# A nanobody against a bacterial SUF system NifU family Fe-S cluster assembly protein

The binder covered a surface of this NifU family protein made of several strands, a neighbouring loop and a helix near the C-terminus. The strands offered acidic side chains, nonpolar patches and exposed backbone, while the helix added hydrophobic residues. The binder was a 125-residue nanobody (VHH), numbered here sequentially along the chain.

Target sequence: MSLEDLYRSVILDHYRSARNKGTIENPDFHAIGDNPACGDQLEVFISFSKDGTVGDVKWNGEGCAICCASSSIMTESVKEKSKQQIFELCEKVKRLIKGEPLDPSEKDDLGELVVLEGVSKFPVRVKCATLPWVSIEIALQGKKEASTE

Starting nanobody: QVQLQESGGGLVQAGGSLRLSCAASGRTSRLAAMGWFRQAPGKEREFVAAITWATGATKYVDSVKGRFTISRDNSKNTVYLEMNSLKPEDTAVYYCGALNLGLRVIGAEESYDYWGQGTQVTVSS

Co-folded model of the target and the binder:
Amino acid sequence: MSLEDLYRSVILDHYRSARNKGTIENPDFHAIGDNPACGDQLEVFISFSKDGTVGDVKWNGEGCAICCASSSIMTESVKEKSKQQIFELCEKVKRLIKGEPLDPSEKDDLGELVVLEGVSKFPVRVKCATLPWVSIEIALQGKKEASTE
Amino acid sequence: QVQLQESGGGLVQAGGSLRLSCAASGRTSRLAAMGWFRQAPGKEREFVAAITWATGATKYVDSVKGRFTISRDNSKNTVYLEMNSLKPEDTAVYYCGALNLGLRVIGAEESYDYWGQGTQVTVSS
Repeated sequence: MSLEDLYRSVILDHYRSARNKGTIENPDFHAIGDNPACGDQLEVFISFSKDGTVGDVKWNGEGCAICCASSSIMTESVKEKSKQQIFELCEKVKRLIKGEPLDPSEKDDLGELVVLEGVSKFPVRVKCATLPWVSIEIALQGKKEASTE
Repeated sequence: QVQLQESGGGLVQAGGSLRLSCAASGRTSRLAAMGWFRQAPGKEREFVAAITWATGATKYVDSVKGRFTISRDNSKNTVYLEMNSLKPEDTAVYYCGALNLGLRVIGAEESYDYWGQGTQVTVSS
């Protein structure tokens, strides 16, 4: 199976499964994301357990298959992570999706997420794929300036 | 291009209740959430509660959980804040805020694009 075939398979699986789609009543952090170019509208919700790791995480919204699949992937990926681990993960994933270089150890850290590199071949879809990751990042920071990009 | 009109403030004794309303008018087609912030004299404006248009999901500051309830009427572009079991510490000017679609943090003042004039809530002991 080529990397492109694996990418398509993972995207289709997550689009169909829509893992963690829903809402959280009075979440610790809550953000809205919008990508009008593709018509993507997203809400992300996250609450932490007492030990400082993700206790619950949800997304809801409508959008293209890439945005929905990426939301499903993101919410699965942040489970049981601390806030700092989520920021580190988001930084690497955003670089991966944009086609920016990651060293071999960073790719090892990403594991299955490296398939998202396939998005970089499709510049129109980069915003669709990054939207959930930017949305959870700003939710946790509580303000816009968190991204220095 | 969006105007917010607050109402319902006033003077109430501790333990009492008030209901605030905020109606949005103008170019509301991209309205994504509305909420309430409050500012006591000499203090920074603080988040109180918000509700989103798409899912109806709500968020509250911890100090008002169980006492305040935010609700919405999308057909009227209006939000309500039911304030029960009021305490002197709740005394403030209450501001309605609204945000359009975009990259927005529901509890963050800087995400809100539009503000009402404020309505005074005074809770006497």

At the start, the nanobody's CDR2 lay along target residues N26 to D28 and hydrogen-bonded to E43. CDR3 paired with the backbone of the H30 to I32 strand and reached helix residues V134 and I138, while R30 in CDR1 formed a salt bridge with target D34.

All structures and changes in binding described here were predicted, not measured. Every edit was in the nanobody, and each mutant was compared with the baseline, the best design up to that point.

## 1. L103I/R104I

L103I/R104I sent computed binding sharply down. In CDR3, L103 had rested against target V134 and I138, and R104 had lain on I32, pairing with its backbone. The mutant could not be placed reliably; two adjacent beta-branched residues may have distorted the loop.

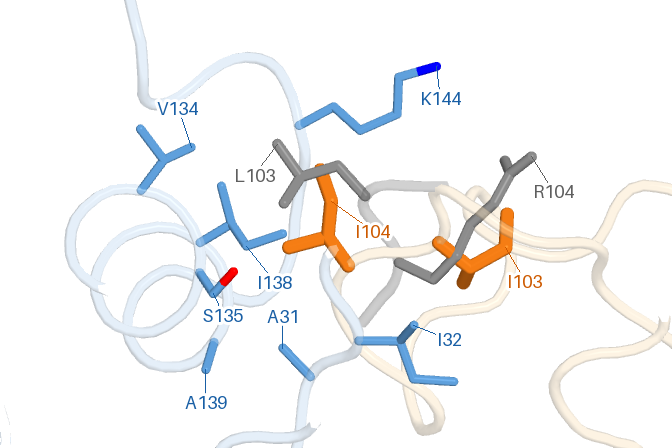
L103I/R104I laid onto the baseline pose near I32, V134 and I138, with old side chains gray, new ones orange and target residues blue. In every panel, a dashed line is a polar contact in that particular model; some don't hold up in repeat predictions, and the text doesn't count them.

## 2. A54S/L101R

A54S/L101R was predicted to be strongly deleterious, with no dependable binding geometry. A54 in CDR2 had only grazed target E43, whereas L101 in CDR3 had leaned on D34 and Q41. Arginine might seem a natural partner for D34, but the nanobody's R30 already served that role, and a second cation may have crowded it.

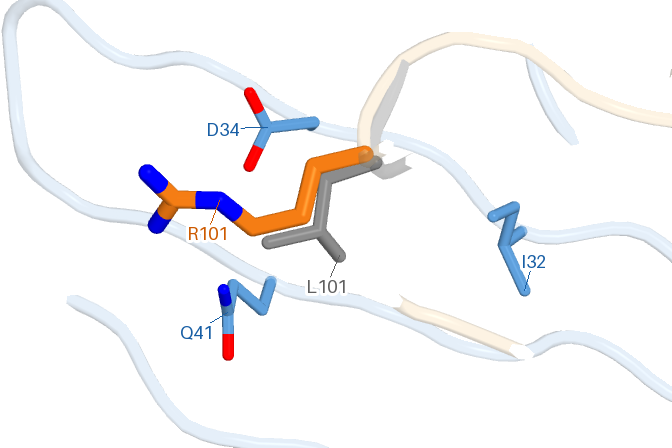
L101R beside target I32, D34 and Q41.

## 3. K59W/I106Q

The K59W/I106Q mutant was predicted to bind far worse. K59 in CDR2 had hydrogen-bonded to the backbone of target P27 and D28; I106 in CDR3 had paired with the H30 backbone and covered H30 and I32. No clear pose emerged. Losing either the flexible amine or the nonpolar cover could have been responsible.

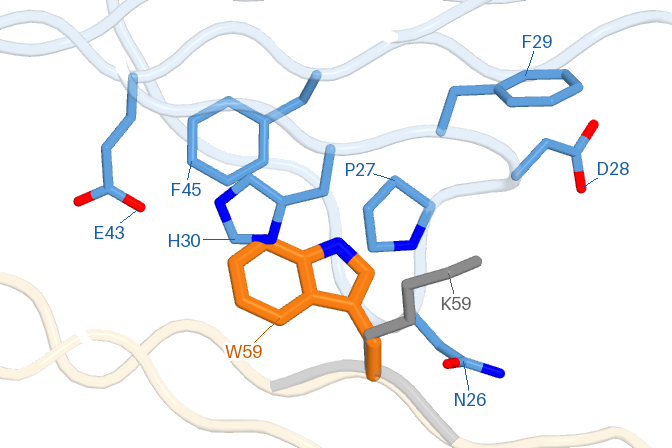
K59W laid onto the baseline pose near target P27, D28 and H30.

## 4. A33H/T52L

With A33H/T52L, computed binding fell steeply and the pose became uncertain. A33 in CDR1 had made no steady target contact, but T52 in CDR2 had hydrogen-bonded to target E43. Leucine has no hydroxyl to offer that carboxylate, a plausible cost, although the bulkier histidine may also have interfered.

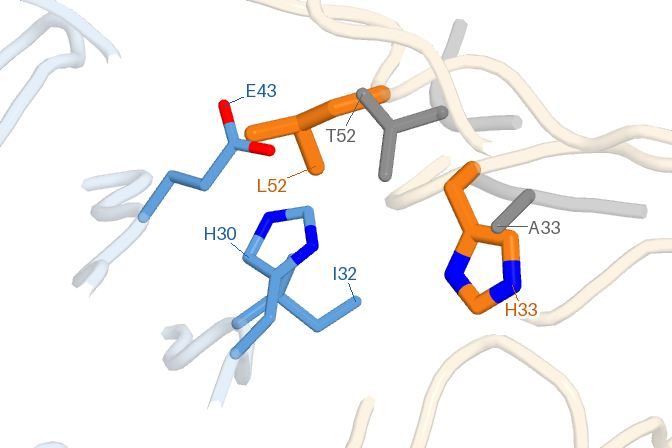
T52L and A33H with target H30, I32 and E43.

## 5. A57G/K59R

A57G/K59R was predicted to be neutral, and the baseline stayed. Removing the methyl at CDR2 position 57 left only a light touch on target F45 and H30. R59 kept the hydrogen bond to the D28 backbone but not to P27, while the nanobody's V105 gained contact with target K143. These small changes may have cancelled.

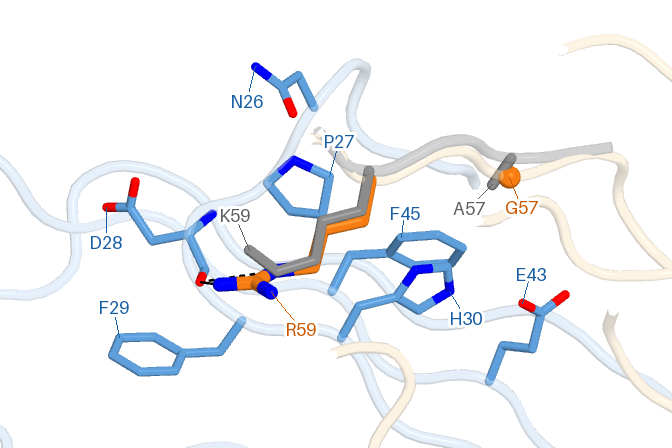
K59R and A57G near target P27, D28, H30 and F45.

## 6. A57S/L99D

For A57S/L99D, the prediction was much worse binding, without a trustworthy pose. A57 had sat against target F45, and L99 in CDR3 had just brushed I32. Since glycine at 57 had been tolerated in mutant 5, I suspected the new charge at 99, though serine was not tested alone.

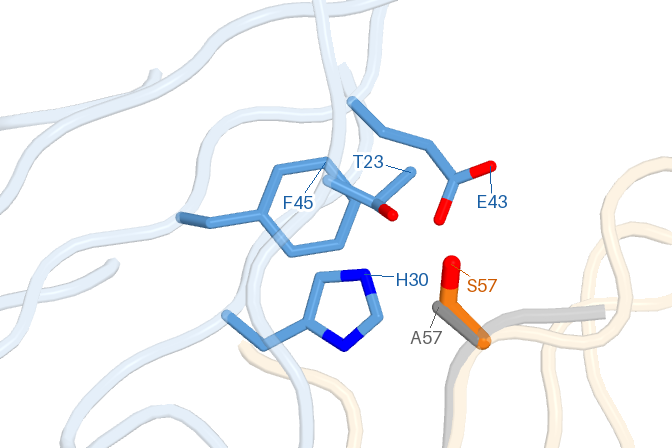
A57S laid onto the baseline pose near target E43 and F45.

## 7. K59Y/A108V

Computed binding went down with K59Y/A108V. Y59 spread over target P27, D28 and H30 and kept a bond to the D28 backbone, while V108 in CDR3 pressed more closely on G142. However, the nanobody's T58 and Y60 both lost their backbone hydrogen bonds to target N26. The ring may have gained surface at the expense of CDR2's alignment.

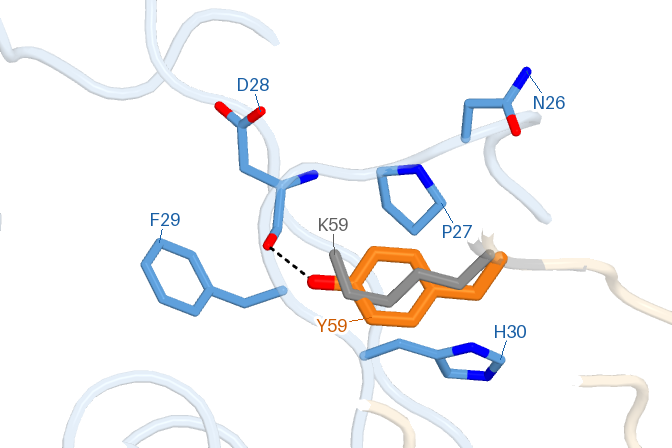
K59Y against target N26, P27, D28 and H30.

## 8. L99F/G102A

L99F/G102A proved highly deleterious in the prediction, leaving the complex poorly defined. Both CDR3 residues had made only glancing contacts, L99 with target I32 and G102 with I32, G33 and D34. Glycine can adopt backbone angles that disfavor alanine, so the loop's shape may have suffered.

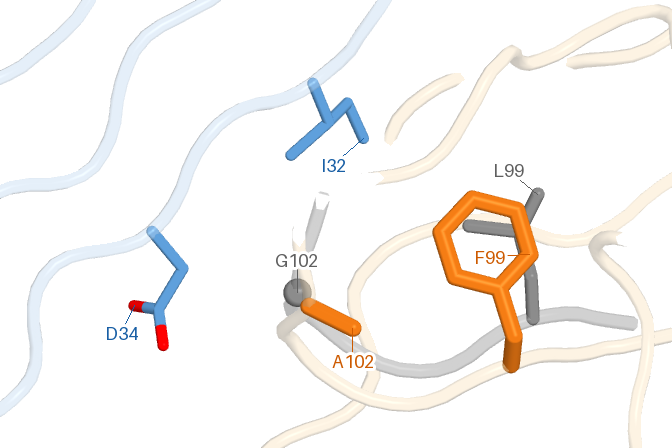
G102A and L99F near target I32 and D34.

## 9. T58S/L101M

The T58S/L101M mutant was predicted to bind better and became the baseline. S58 preserved the backbone pairing with target N26. M101 retained leucine's contacts with D34 and Q41 and also reached I32. A flexible, unbranched side chain may have fitted this patch more closely, but the two contributions were not separated.

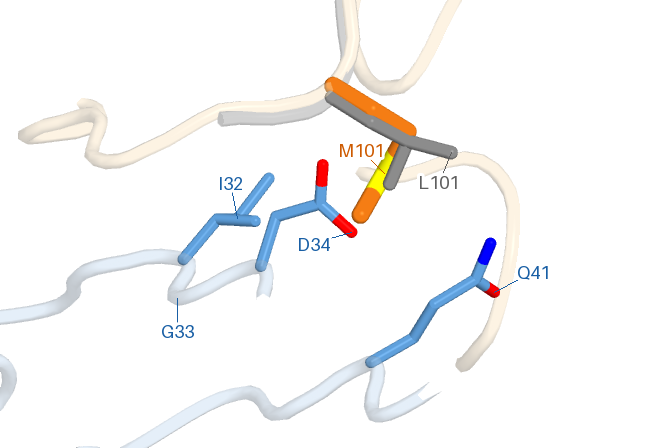
L101M with target I32, G33, D34 and Q41.

## 10. S58Y/A108K

S58Y/A108K lowered computed binding greatly. Y58 kept the N26 pairing and added contact and a hydrogen bond with target E25, while K108 settled against G142. The contacts did not explain the loss, although a lysine close to target K143 and K144 could have been repelled.

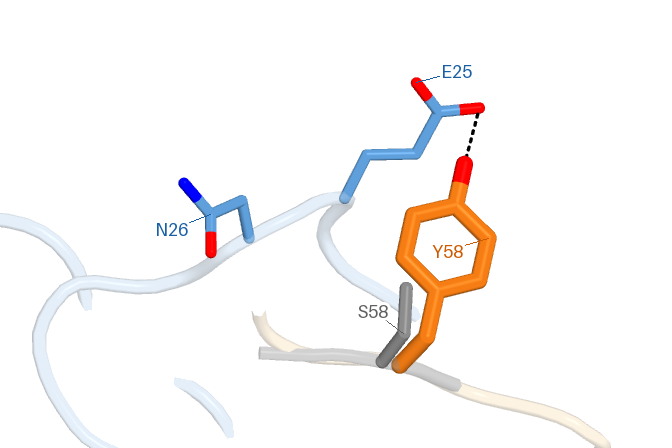
S58Y beside target E25 and N26.

## 11. G102D/R104N

G102D/R104N was predicted to bind much worse, and no convincing pose was found. R104 had paired with the I32 backbone while lying near the like charge of target K144. Asparagine removed that charge, but the pair also replaced a flexible glycine with an acid near target D34, which may have outweighed any relief.

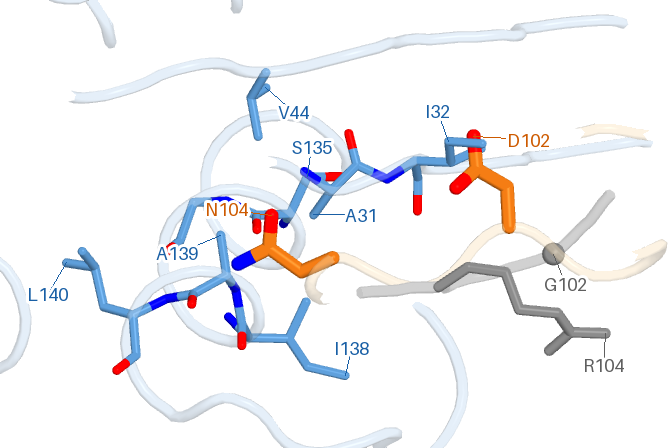
R104N and G102D laid onto the baseline pose near target I32, S135 and I138.

## 12. L99F/I106F

With L99F/I106F came a large drop in computed binding and no settled pose. L99 had skimmed target I32, while I106 had fitted against H30 and I32 as part of the strand pairing. Phenylalanine kept both sites nonpolar, so size or shape seemed the likelier problem.

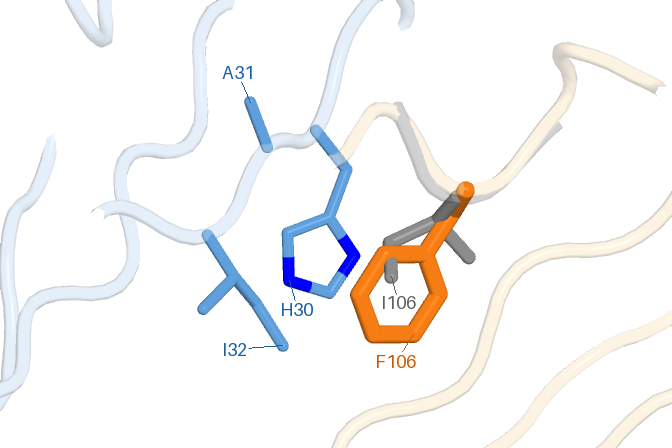
I106F beside target H30, A31 and I32.

## 13. L99F/M101T

L99F/M101T left computed binding essentially unchanged and was not kept. F99 made fuller contact with target I32, while the shorter T101 lost I32 and only brushed D34 and Q41, perhaps an even trade. Phenylalanine could therefore fit at 99, pointing toward G102A and I106F in mutants 8 and 12, unless it needed the room that T101 made.

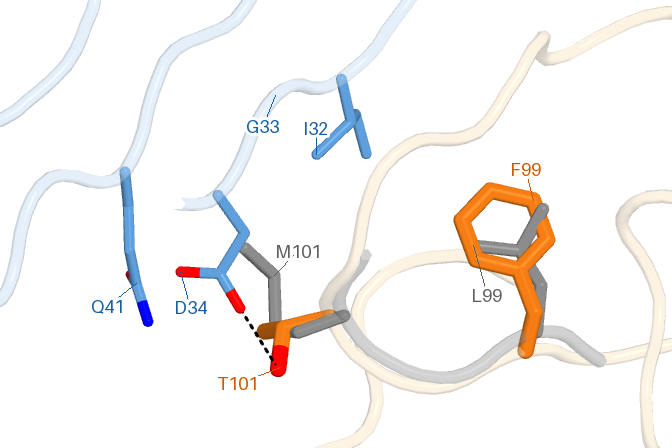
M101T and L99F with target I32, D34 and Q41.

## 14. T55Q/E110S

The prediction for T55Q/E110S was strongly deleterious, with the nanobody's position unresolved. T55 in CDR2 had touched target T23 and N60 and held E43 through both backbone and side-chain hydrogen bonds. Glutamine was probably too long for that arrangement. E110S also removed a CDR3 acid from the fringe of target K143 and K144.

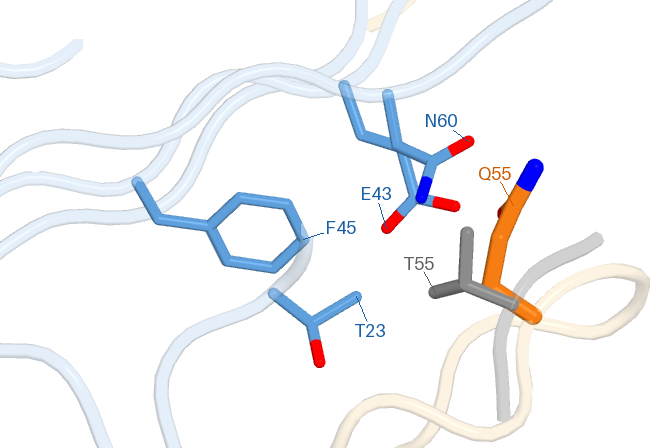
T55Q laid onto the baseline pose near target T23, E43 and N60.

## 15. T52I/D113T

T52I/D113T was predicted to bind far worse and gave no reliable complex. Each edit removed a polar interaction: the hydrogen bond from T52 to target E43, and the salt bridge from D113 in CDR3 to target K144. Together with mutant 4, this suggested that a hydrocarbon could not replace the hydroxyl at 52.

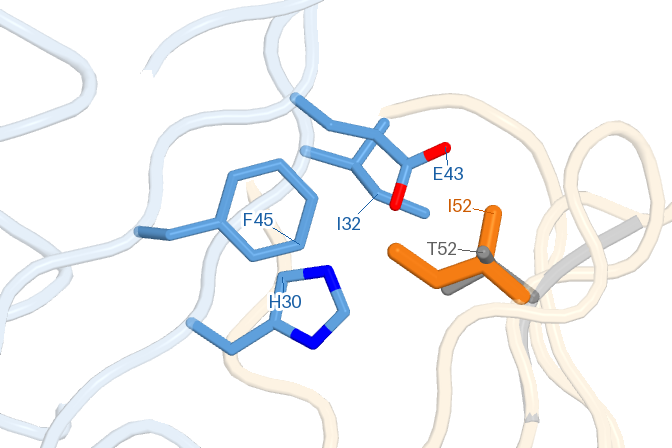
T52I laid onto the baseline pose near target H30, E43 and F45.

## 16. A54Y/S58N

Under A54Y/S58N, computed binding went far down. Y54 reached target Q41 and hydrogen-bonded to it, but N58 lost the N26 backbone pairing and only grazed E25, N26 and P27. As in mutant 7, new side-chain contacts apparently failed to compensate for a loosened CDR2.

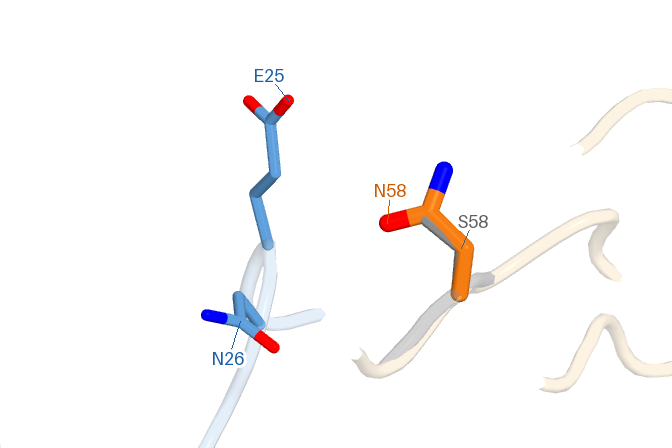
S58N beside target E25 and N26.

## 17. T55S/A108E

T55S/A108E was predicted to be beneficial and was carried forward. S55 kept both hydrogen bonds to target E43 while giving up threonine's packing against T23, E43 and N60. E108 lay against G142 and hydrogen-bonded to the K143 backbone. An acid plausibly suited this lysine-rich helix end, though neither edit was tested alone. The gain came despite M101 losing target I32 and R104 lying near the like charge of K143.

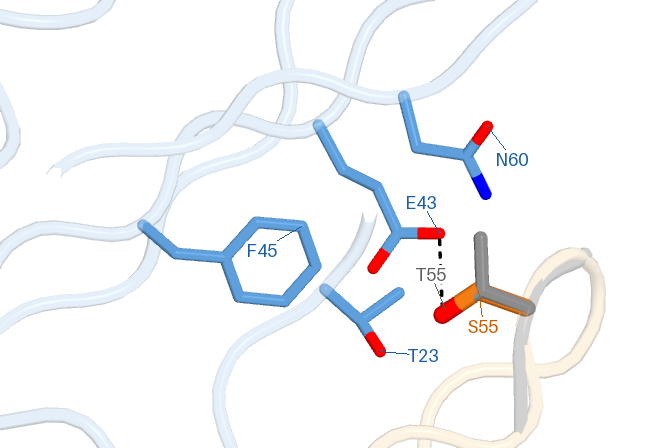
T55S with target T23, E43, F45 and N60.

## 18. L103I/E108P

The L103I/E108P mutant was predicted to bind worse. I103 kept target V134 but left I138 for L131, A146 and S147, pairing with the A146 backbone. P108 still touched G142 but lost the bond to K143. Elsewhere in CDR3, G102 gained a backbone bond to D34, V105 reached A139 and R104 moved away from K143, but I106 lost I32. The rearranged loop apparently gave up more than it gained.

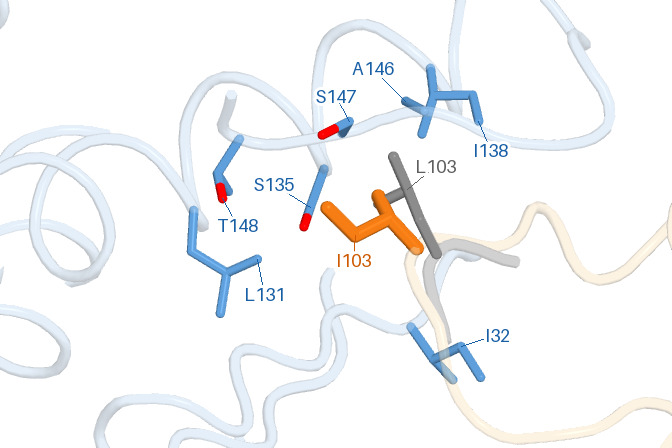
L103I near target I32, L131, I138, A146 and S147.

## What this target wants from a binder

The best design was mutant 17, carrying T55S/T58S/L101M/A108E. It was predicted to bind far better than the starting nanobody, with a confidently modelled interface.

Final nanobody: QVQLQESGGGLVQAGGSLRLSCAASGRTSRLAAMGWFRQAPGKEREFVAAITWASGASKYVDSVKGRFTISRDNSKNTVYLEMNSLKPEDTAVYYCGALNMGLRVIGEEESYDYWGQGTQVTVSS

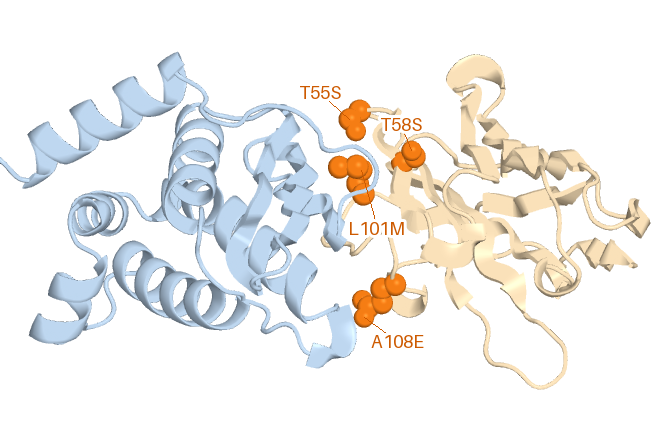
The final complex, with the target pale blue, the nanobody pale orange and side chains changed from the start as orange spheres.

The predictions favored preserving two stretches of backbone hydrogen bonding: nanobody positions 58 and 60 with target N26, and 104 and 106 with target I32 and H30. In CDR2, they favored short hydroxyl side chains at 52 and 55 for target E43, a small residue at 57 over F45, serine at 58, and lysine or arginine at 59 for the D28 backbone.

In CDR3, the preferred design had methionine at 101 against target D34 and Q41, glycine at 102, and aliphatic L103, V105 and I106 covering the helix and strand. Charges complemented the edges, with the nanobody's R30 bridging to target D34, E108 beside K143, and E110 bridging to K144.

The predictions disfavored mutants that removed the hydroxyl at 52 or 55, put aromatics at 58, 59 or 106, replaced G102, branched 103 to isoleucine, or placed a cation at 101 or 108. Because edits came in pairs, these remained inferences about individual positions. Extra contacts alone were a poor guide, especially when they came at the cost of the backbone pairing.